# Substitutions in a minibinder against a Streptomyces phospholipase

The target is a phospholipase from Streptomyces.

Target sequence: MRLPERPGPRPATSATVPHQQLTHNSAYHVQRRLLHRCEELAGVEVSATRVSVPGAVGLHLTQAGEHGRPLEFAHAHPSYDGSWHVSLPAAEAASVVEAGWGEYHPLAGDRLPRGTVLLFAPRDAEESDVCFDVLKSAHAFASRTMRGSRD

Starting binder sequence: MSEIDKKILKILKDLSVEGNKKFAALQEAAEESGDKELKEITDEIRKAHRKKFLALQAAMQKIYKKNGVFGFPFNGLI

A model of the two together, with the target as the first chain:
Amino acid sequence: MRLPERPGPRPATSATVPHQQLTHNSAYHVQRRLLHRCEELAGVEVSATRVSVPGAVGLHLTQAGEHGRPLEFAHAHPSYDGSWHVSLPAAEAASVVEAGWGEYHPLAGDRLPRGTVLLFAPRDAEESDVCFDVLKSAHAFASRTMRGSRD
Amino acid sequence: MSEIDKKILKILKDLSVEGNKKFAALQEAAEESGDKELKEITDEIRKAHRKKFLALQAAMQKIYKKNGVFGFPFNGLI
């Protein structure tokens, strides 16, 4: 995955648990549009997070034809934040971090997979397109993982 | 977990979820208004809202720890 460099200053973050973006947060309309685009991804159900803070919204993959246990592969933080946590292949996570679009979760490579990244909140439509490309990659990764576990 | 601990946890979760919904509604209304002063005031409210939210989370964490909830308390993610 090739990403443009993120313009402007790096957001401040908590750098701890709860892992939050503290500055340069999204306007609500940018957040809502990005979430709506994610709802249209194949097999995605949007509902309350199972793994993050109350009020965060999870992207879940469900099994076709049956109500199996959903896989939460990403979640959007509440509107006062606007960043996401996403699960990516290690090489793609590195690309996101190197281009300045995110930082690793404090527990990535420990209690969480190596590719666990805080994706910085998009400030406008152009940044939202970049964030959506990252979220599509997370969706593809989750889809491959779910198929592999069944096969 | 005691019945009172369960009740407090439910209240804290409801405060968190409903508070976030109401703040999002304020953000949306301020953006729709196009009023720069209202948007600036909403940004100040955002800071206070975040501080309140962190206190709610700390309270929930304390109750979980008191009751020996093991593993990563937010299912490995925050």

All structures and outcomes described here are computed predictions, and none has been tested by experiment.

## The binder's tail and the far end of helix 1

L77→F is predicted to be binding-neutral. In the binder's C-terminal loop, or tail, leucine rests against target L112, whereas phenylalanine lies against target V51. Binder F72 also loses contact with target R111. One nonpolar contact seems to stand in for another, and the starting design is retained.

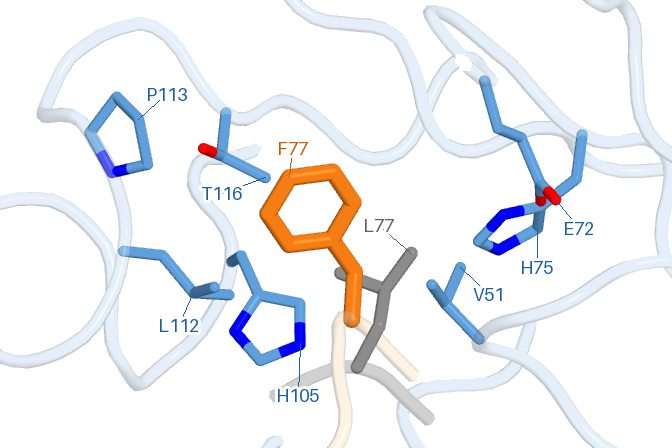
L77→F, with the old side chain in gray, the new one in orange, and target residues including V51, H105 and L112 in blue. Here and below, any dashes link polar atoms that lie close in one sampled model; the text goes by what most predictions agree on, which may be fewer bonds.

In this model, E31→D appears to leave the binder worse at binding the target. The helix 1 glutamate packs against target A27 and Y28, and hydrogen bonds to the backbone of Y28 and H29 and to the H29 side chain. Aspartate keeps only the side-chain bond, and the hydrogen bonds of binder N20 and R46 rearrange. Since the charge is unchanged, the likely problem is shorter reach. E31 stays.

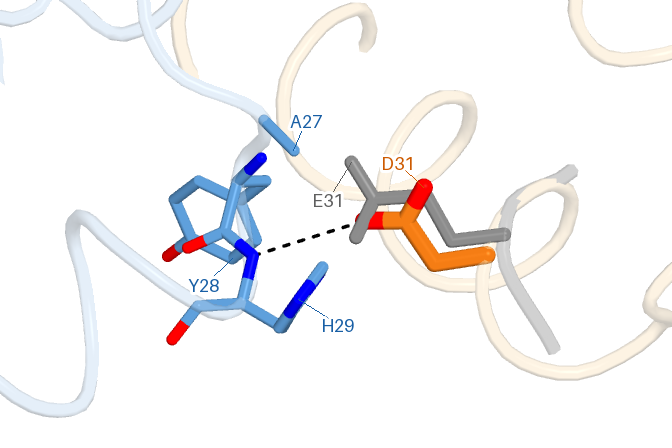
E31→D beside target A27, Y28 and H29.

## Helix 2 beside target L22 and Y80

If R50→M is made, the binder is expected to bind the target better. This helix 2 arginine hydrogen bonds to target Q20 and the backbone of Q21 and Y80, while lying against L22 and Y80. Methionine keeps the packing and gives up the bonds. Among other shifts, binder N20 gains contact with target Y80, and binder R46 bonds to its backbone. The site may prefer an uncharged chain, because hydrogen bonds do not always repay the cost of taking a charge out of water. This variant becomes the best design so far.

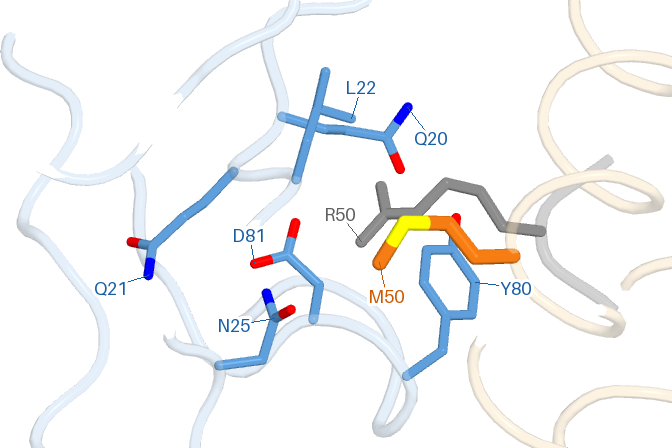
Binder R50→M among target residues including Q20, Q21, L22 and Y80.

## Polar and aromatic side chains in the tail and helices

With F70→D, the best design so far is predicted to be matched as a binder. The tail phenylalanine only grazes target R111, while aspartate forms a salt bridge with it. Water competes well for exposed charges, which may explain why the new pair brings no clear benefit. F70 is kept.

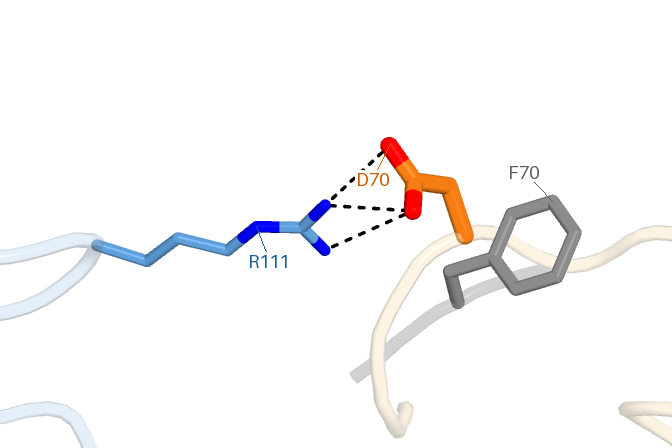
F70→D beside target R111.

The prediction for N20→H, E31→D and N75→Y together is a large loss in binding. On helix 1, histidine 20 moves a hydrogen bond from the backbone of target P54 to that of G55 and loses contact with Y80. Binder V17 also leaves target P54. Aspartate 31 holds only the backbone of target H29, and tyrosine 75 merely brushes target V17, L107 and R111 from a tail position that had no steady partner. E31→D is unfavorable alone and probably contributes, but the shares cannot be separated. The variant is set aside.

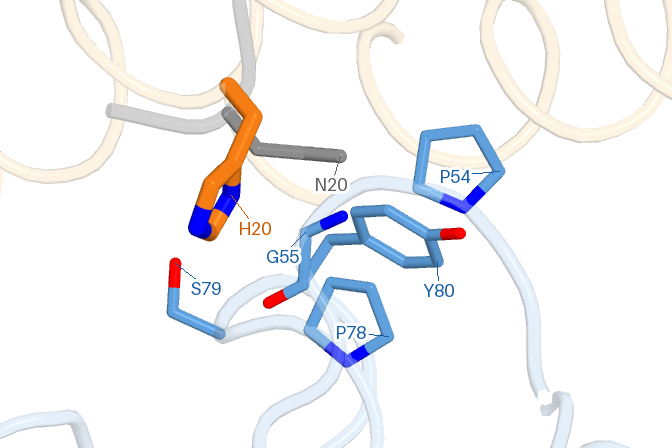
N20→H with target P54, G55, P78, S79 and Y80.

Relative to the best design so far, M50→Q, G76→L and I78→F together keep predicted affinity at about baseline. Glutamine 50 retains packing on target L22 and Y80 and adds hydrogen bonds to Q20 and the Q21 backbone. Both tail positions previously just skimmed target V51. Now leucine 76 pairs backbones with it and packs against target V51 and S52, while phenylalanine 78 meets target L112 and bonds through its backbone to S52 and H85.

The binder shifts on the target, however, and helix 1 loses packing against target P54 and P78. Gains and losses plausibly cancel, and none of these substitutions is carried forward.

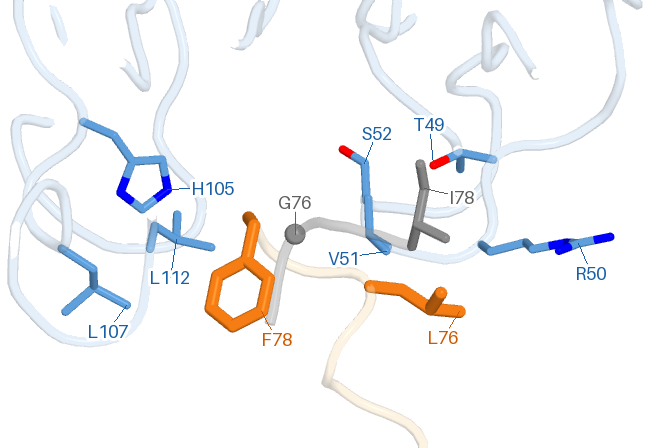
I78→F and G76→L near target V51, S52, H105 and L112, with the old binder laid onto the new pose.

E31→Y is computed to be neutral for binding. Tyrosine gives up the glutamate's hydrogen bonds and its contact with target Y28, but still packs against target H29. Set beside the aspartate result, this suggests that reaching the target's surface matters more here than carrying a negative charge. The binder keeps E31.

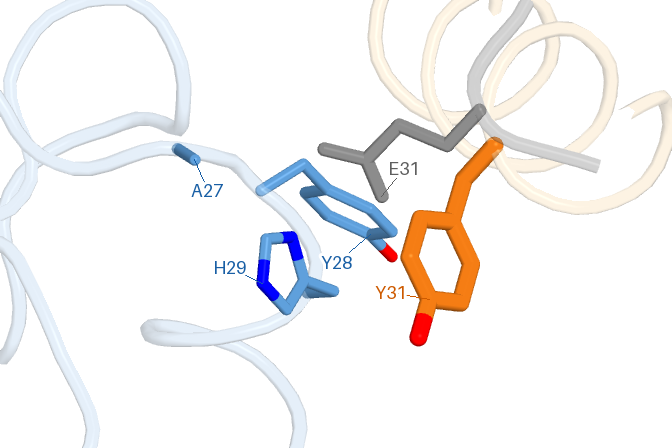
E31→Y beside target A27, Y28 and H29.

As modelled, N75→Y alone leaves the binder no better or worse at binding. Neither residue makes a lasting target contact from this tail position, so the ring has little to contribute. It is therefore an unlikely cause of the earlier large loss in which it took part. N75 stays.

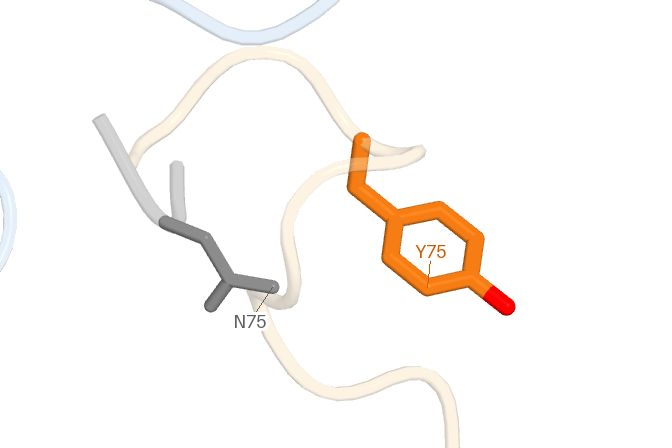
N75→Y, with the old binder laid onto the new pose and no target residue close enough to be drawn.

## The helical face around target S79, Y80 and P18

With F53→M in place, the binder is predicted to bind better. Both side chains pack against target Y80 from helix 2, so the contacts do not explain the difference. A flexible methionine may fit against the tyrosine ring more easily than a rigid phenyl group does. M53 joins M50 in the best design so far.

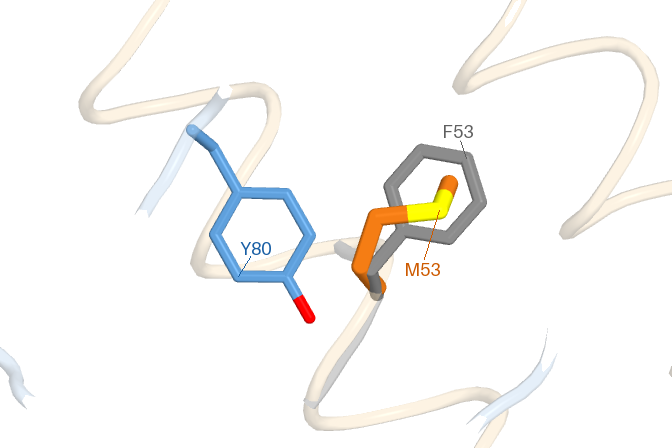
F53→M against target Y80.

If Q27→E, M60→F and G76→N go ahead, the best design so far is expected to remain the better binder by a wide margin. On helix 1, glutamate 27 still touches target Y28 and bonds to the S79 side chain, but loses the glutamine's packing on S79 and its bond to that backbone. This fits the loss of the amide, since a carboxylate cannot donate a hydrogen bond.

On helix 2, phenylalanine 60 loses the methionine's contact with target P54 and finds no steady replacement. Position 76 remains only lightly engaged, while binder L77 loses its backbone bond to target V51 and binder F72 leaves target L112. Any of these changes could contribute, and the variant is dropped.

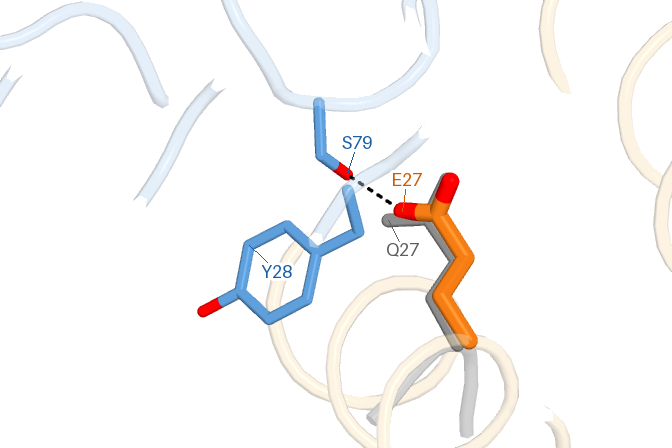
Q27→E beside target Y28 and S79.

The computed verdict on H49→W is no change in binding. Histidine and tryptophan both lie against target Y80 from helix 2, and the larger ring finds no further partner. The position appears to accept extra bulk without rewarding it, and H49 is retained.

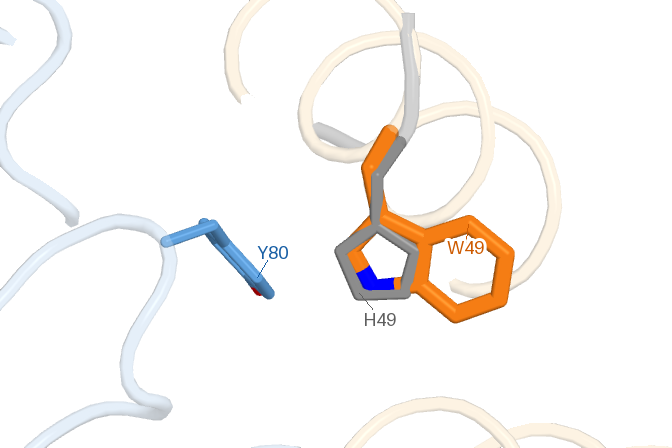
H49→W against target Y80.

With the best design so far as the baseline, F23→L, Q61→I and F72→Q together raise predicted affinity. On helix 1, leucine 23 preserves contact with target Y80 using a smaller side chain. On helix 2, isoleucine 61 gives up a hydrogen bond to the backbone of target V17 but still packs against P18, whose nonpolar ring should suit it. In the tail, glutamine 72 lets go of target L112. Binder R46 also gains packing against target N25.

A better fit of the aliphatic side chains is a reasonable inference, although no single substitution can take the credit. All three are carried into the best design so far.

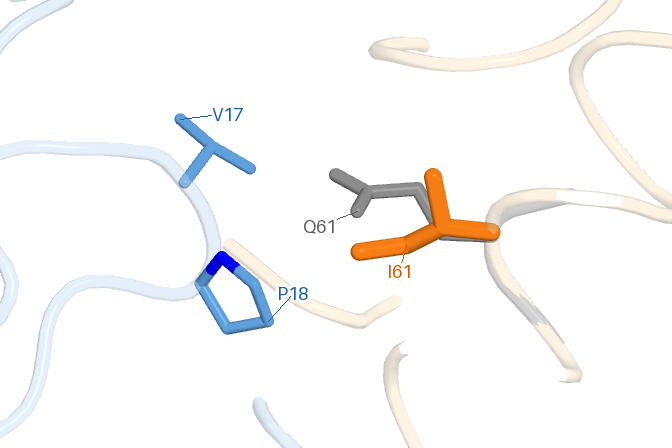
Q61→I beside target V17 and P18.

## Along the target loop from R50 to P54

F74→I is predicted to make no real difference to binding. Either side chain at this tail position only skims target R50, so there seems to be little interaction to gain or lose. F74 stays.

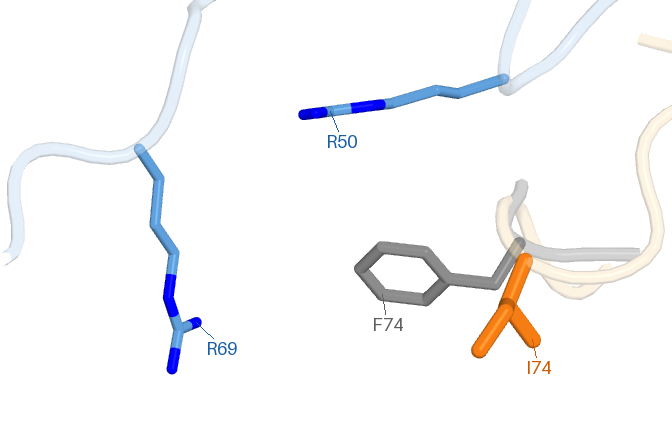
F74→I near target R50 and R69.

In this model, K13→Y appears to leave binding much as it was. The helix 1 lysine scarcely reaches target P54, whereas tyrosine packs against it. Aromatic rings often pair well with proline, but this added contact brings no evident advantage, and K13 is kept.

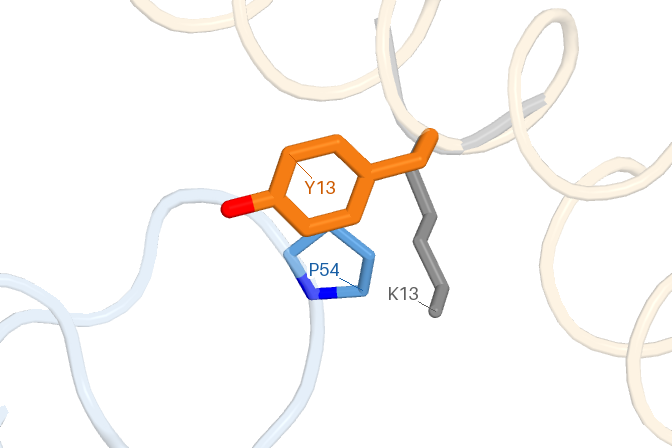
K13→Y beside target P54.

If G76→A is made, the binder is expected to bind about equally well. Glycine lightly touches target R50, V51 and S52, and alanine makes similarly faint contact with target V17 and V51. Nearby, binder F74 gains packing and a backbone hydrogen bond with target R50. The tail seems able to adjust without a net benefit, and G76 remains.

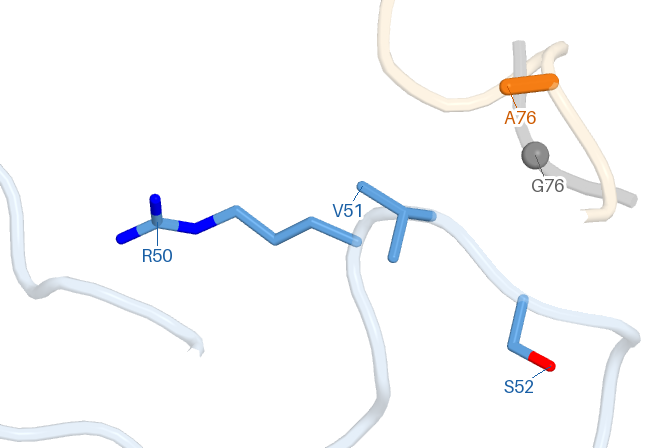
G76→A near target R50, V51 and S52.

## Nonpolar contacts near target L22 and Y80

Set against a variant with L23→I, L54→S and F70→E, the best design so far is predicted to be the better binder. Isoleucine 23 loses the leucine's packing on target Y80 and only grazes S79. Serine 54, on helix 2, gives up a faint contact with target L22, and glutamate 70 loses the packing that phenylalanine makes with target V17 in this design. Helix 1 also loses packing against target P54 and P78.

Phenylalanine and leucine both reach target Y80 from position 23, so isoleucine's branching close to the backbone may be a poor fit. Its effect is not isolated, however. The variant is not kept.

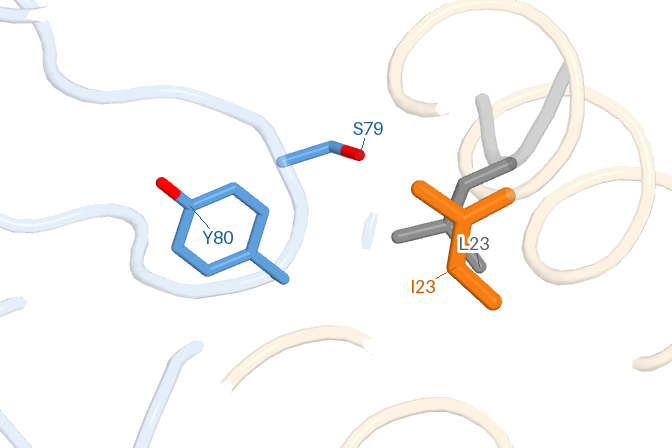
L23→I beside target S79 and Y80.

For M50→I, I61→N and P73→T together, the predicted outcome is a loss in binding. Isoleucine 50 touches target Y80 but no longer spans to L22. Asparagine 61 trades packing on target P18 for glancing contact with V17 and P18, and threonine 73 loses the proline's slight contact with target R50 and V51. Binder R46 also stops packing against target N25, and binder L77 loses its backbone bond to target V51. Thinner packing along helix 2 is a plausible cause, though removing proline may also loosen the tail. These substitutions are left out.

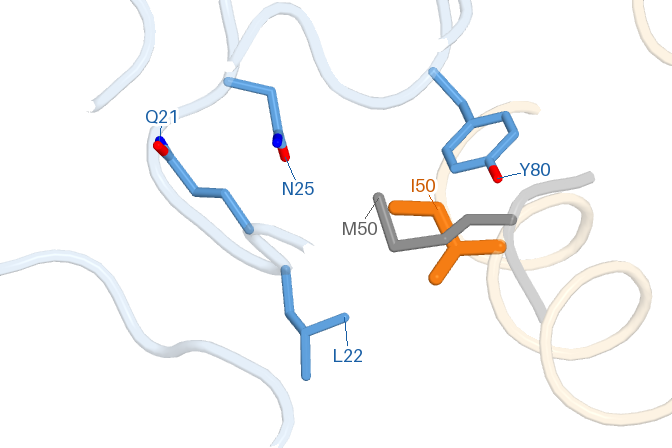
M50→I with target Q21, L22, N25 and Y80.

## The interface as a whole

The best design overall carries F23→L, R50→M, F53→M, Q61→I and F72→Q. It is predicted to bind far better than the starting design, and its interface is modelled with confidence.

Final binder sequence: MSEIDKKILKILKDLSVEGNKKLAALQEAAEESGDKELKEITDEIRKAHMKKMLALQAAMIKIYKKNGVFGQPFNGLI

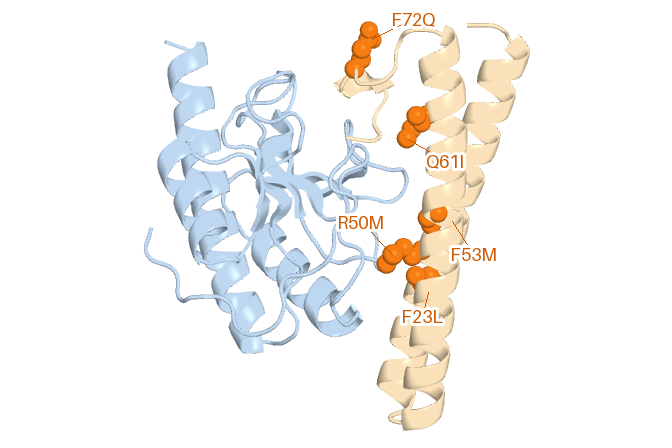
The whole final complex, with the target in pale blue, the binder in pale orange, and side chains that differ from the start as orange spheres.

The predictions favor a binder that surrounds target Y80 with well-fitted, largely nonpolar surface, supplied here by L23, H49, M50 and M53. Methionine is preferred to arginine at binder position 50 and to phenylalanine at 53. Position 50 seems to suit an uncharged chain long enough to touch both target L22 and Y80. Leucine at 23 and isoleucine at 61, against target P18, also appear favorable, though that evidence comes from combined substitutions.

Around this center, the favored designs keep polar side chains that reach the target's backbone: binder N20 to target P54, Q27 to S79, E31 to Y28 and H29, and R46 to Y80. Tyrosine can serve at 31 as well. In the final model, binder E28 pairs with target R32, binder Q57 bonds to target Q20 and Y80, and binder S16, V17 and M60 cover target P54. The binder's tail holds target V51 largely through the backbone of L77 and I78, and added side-chain contacts in the tail bring little predicted benefit.

The predictions argue against shortening binder position 31 to aspartate. With less certainty, because the substitutions come in groups, they also disfavor histidine at 20, glutamate at 27, phenylalanine at 60, asparagine at 61, and isoleucine at 23 or 50.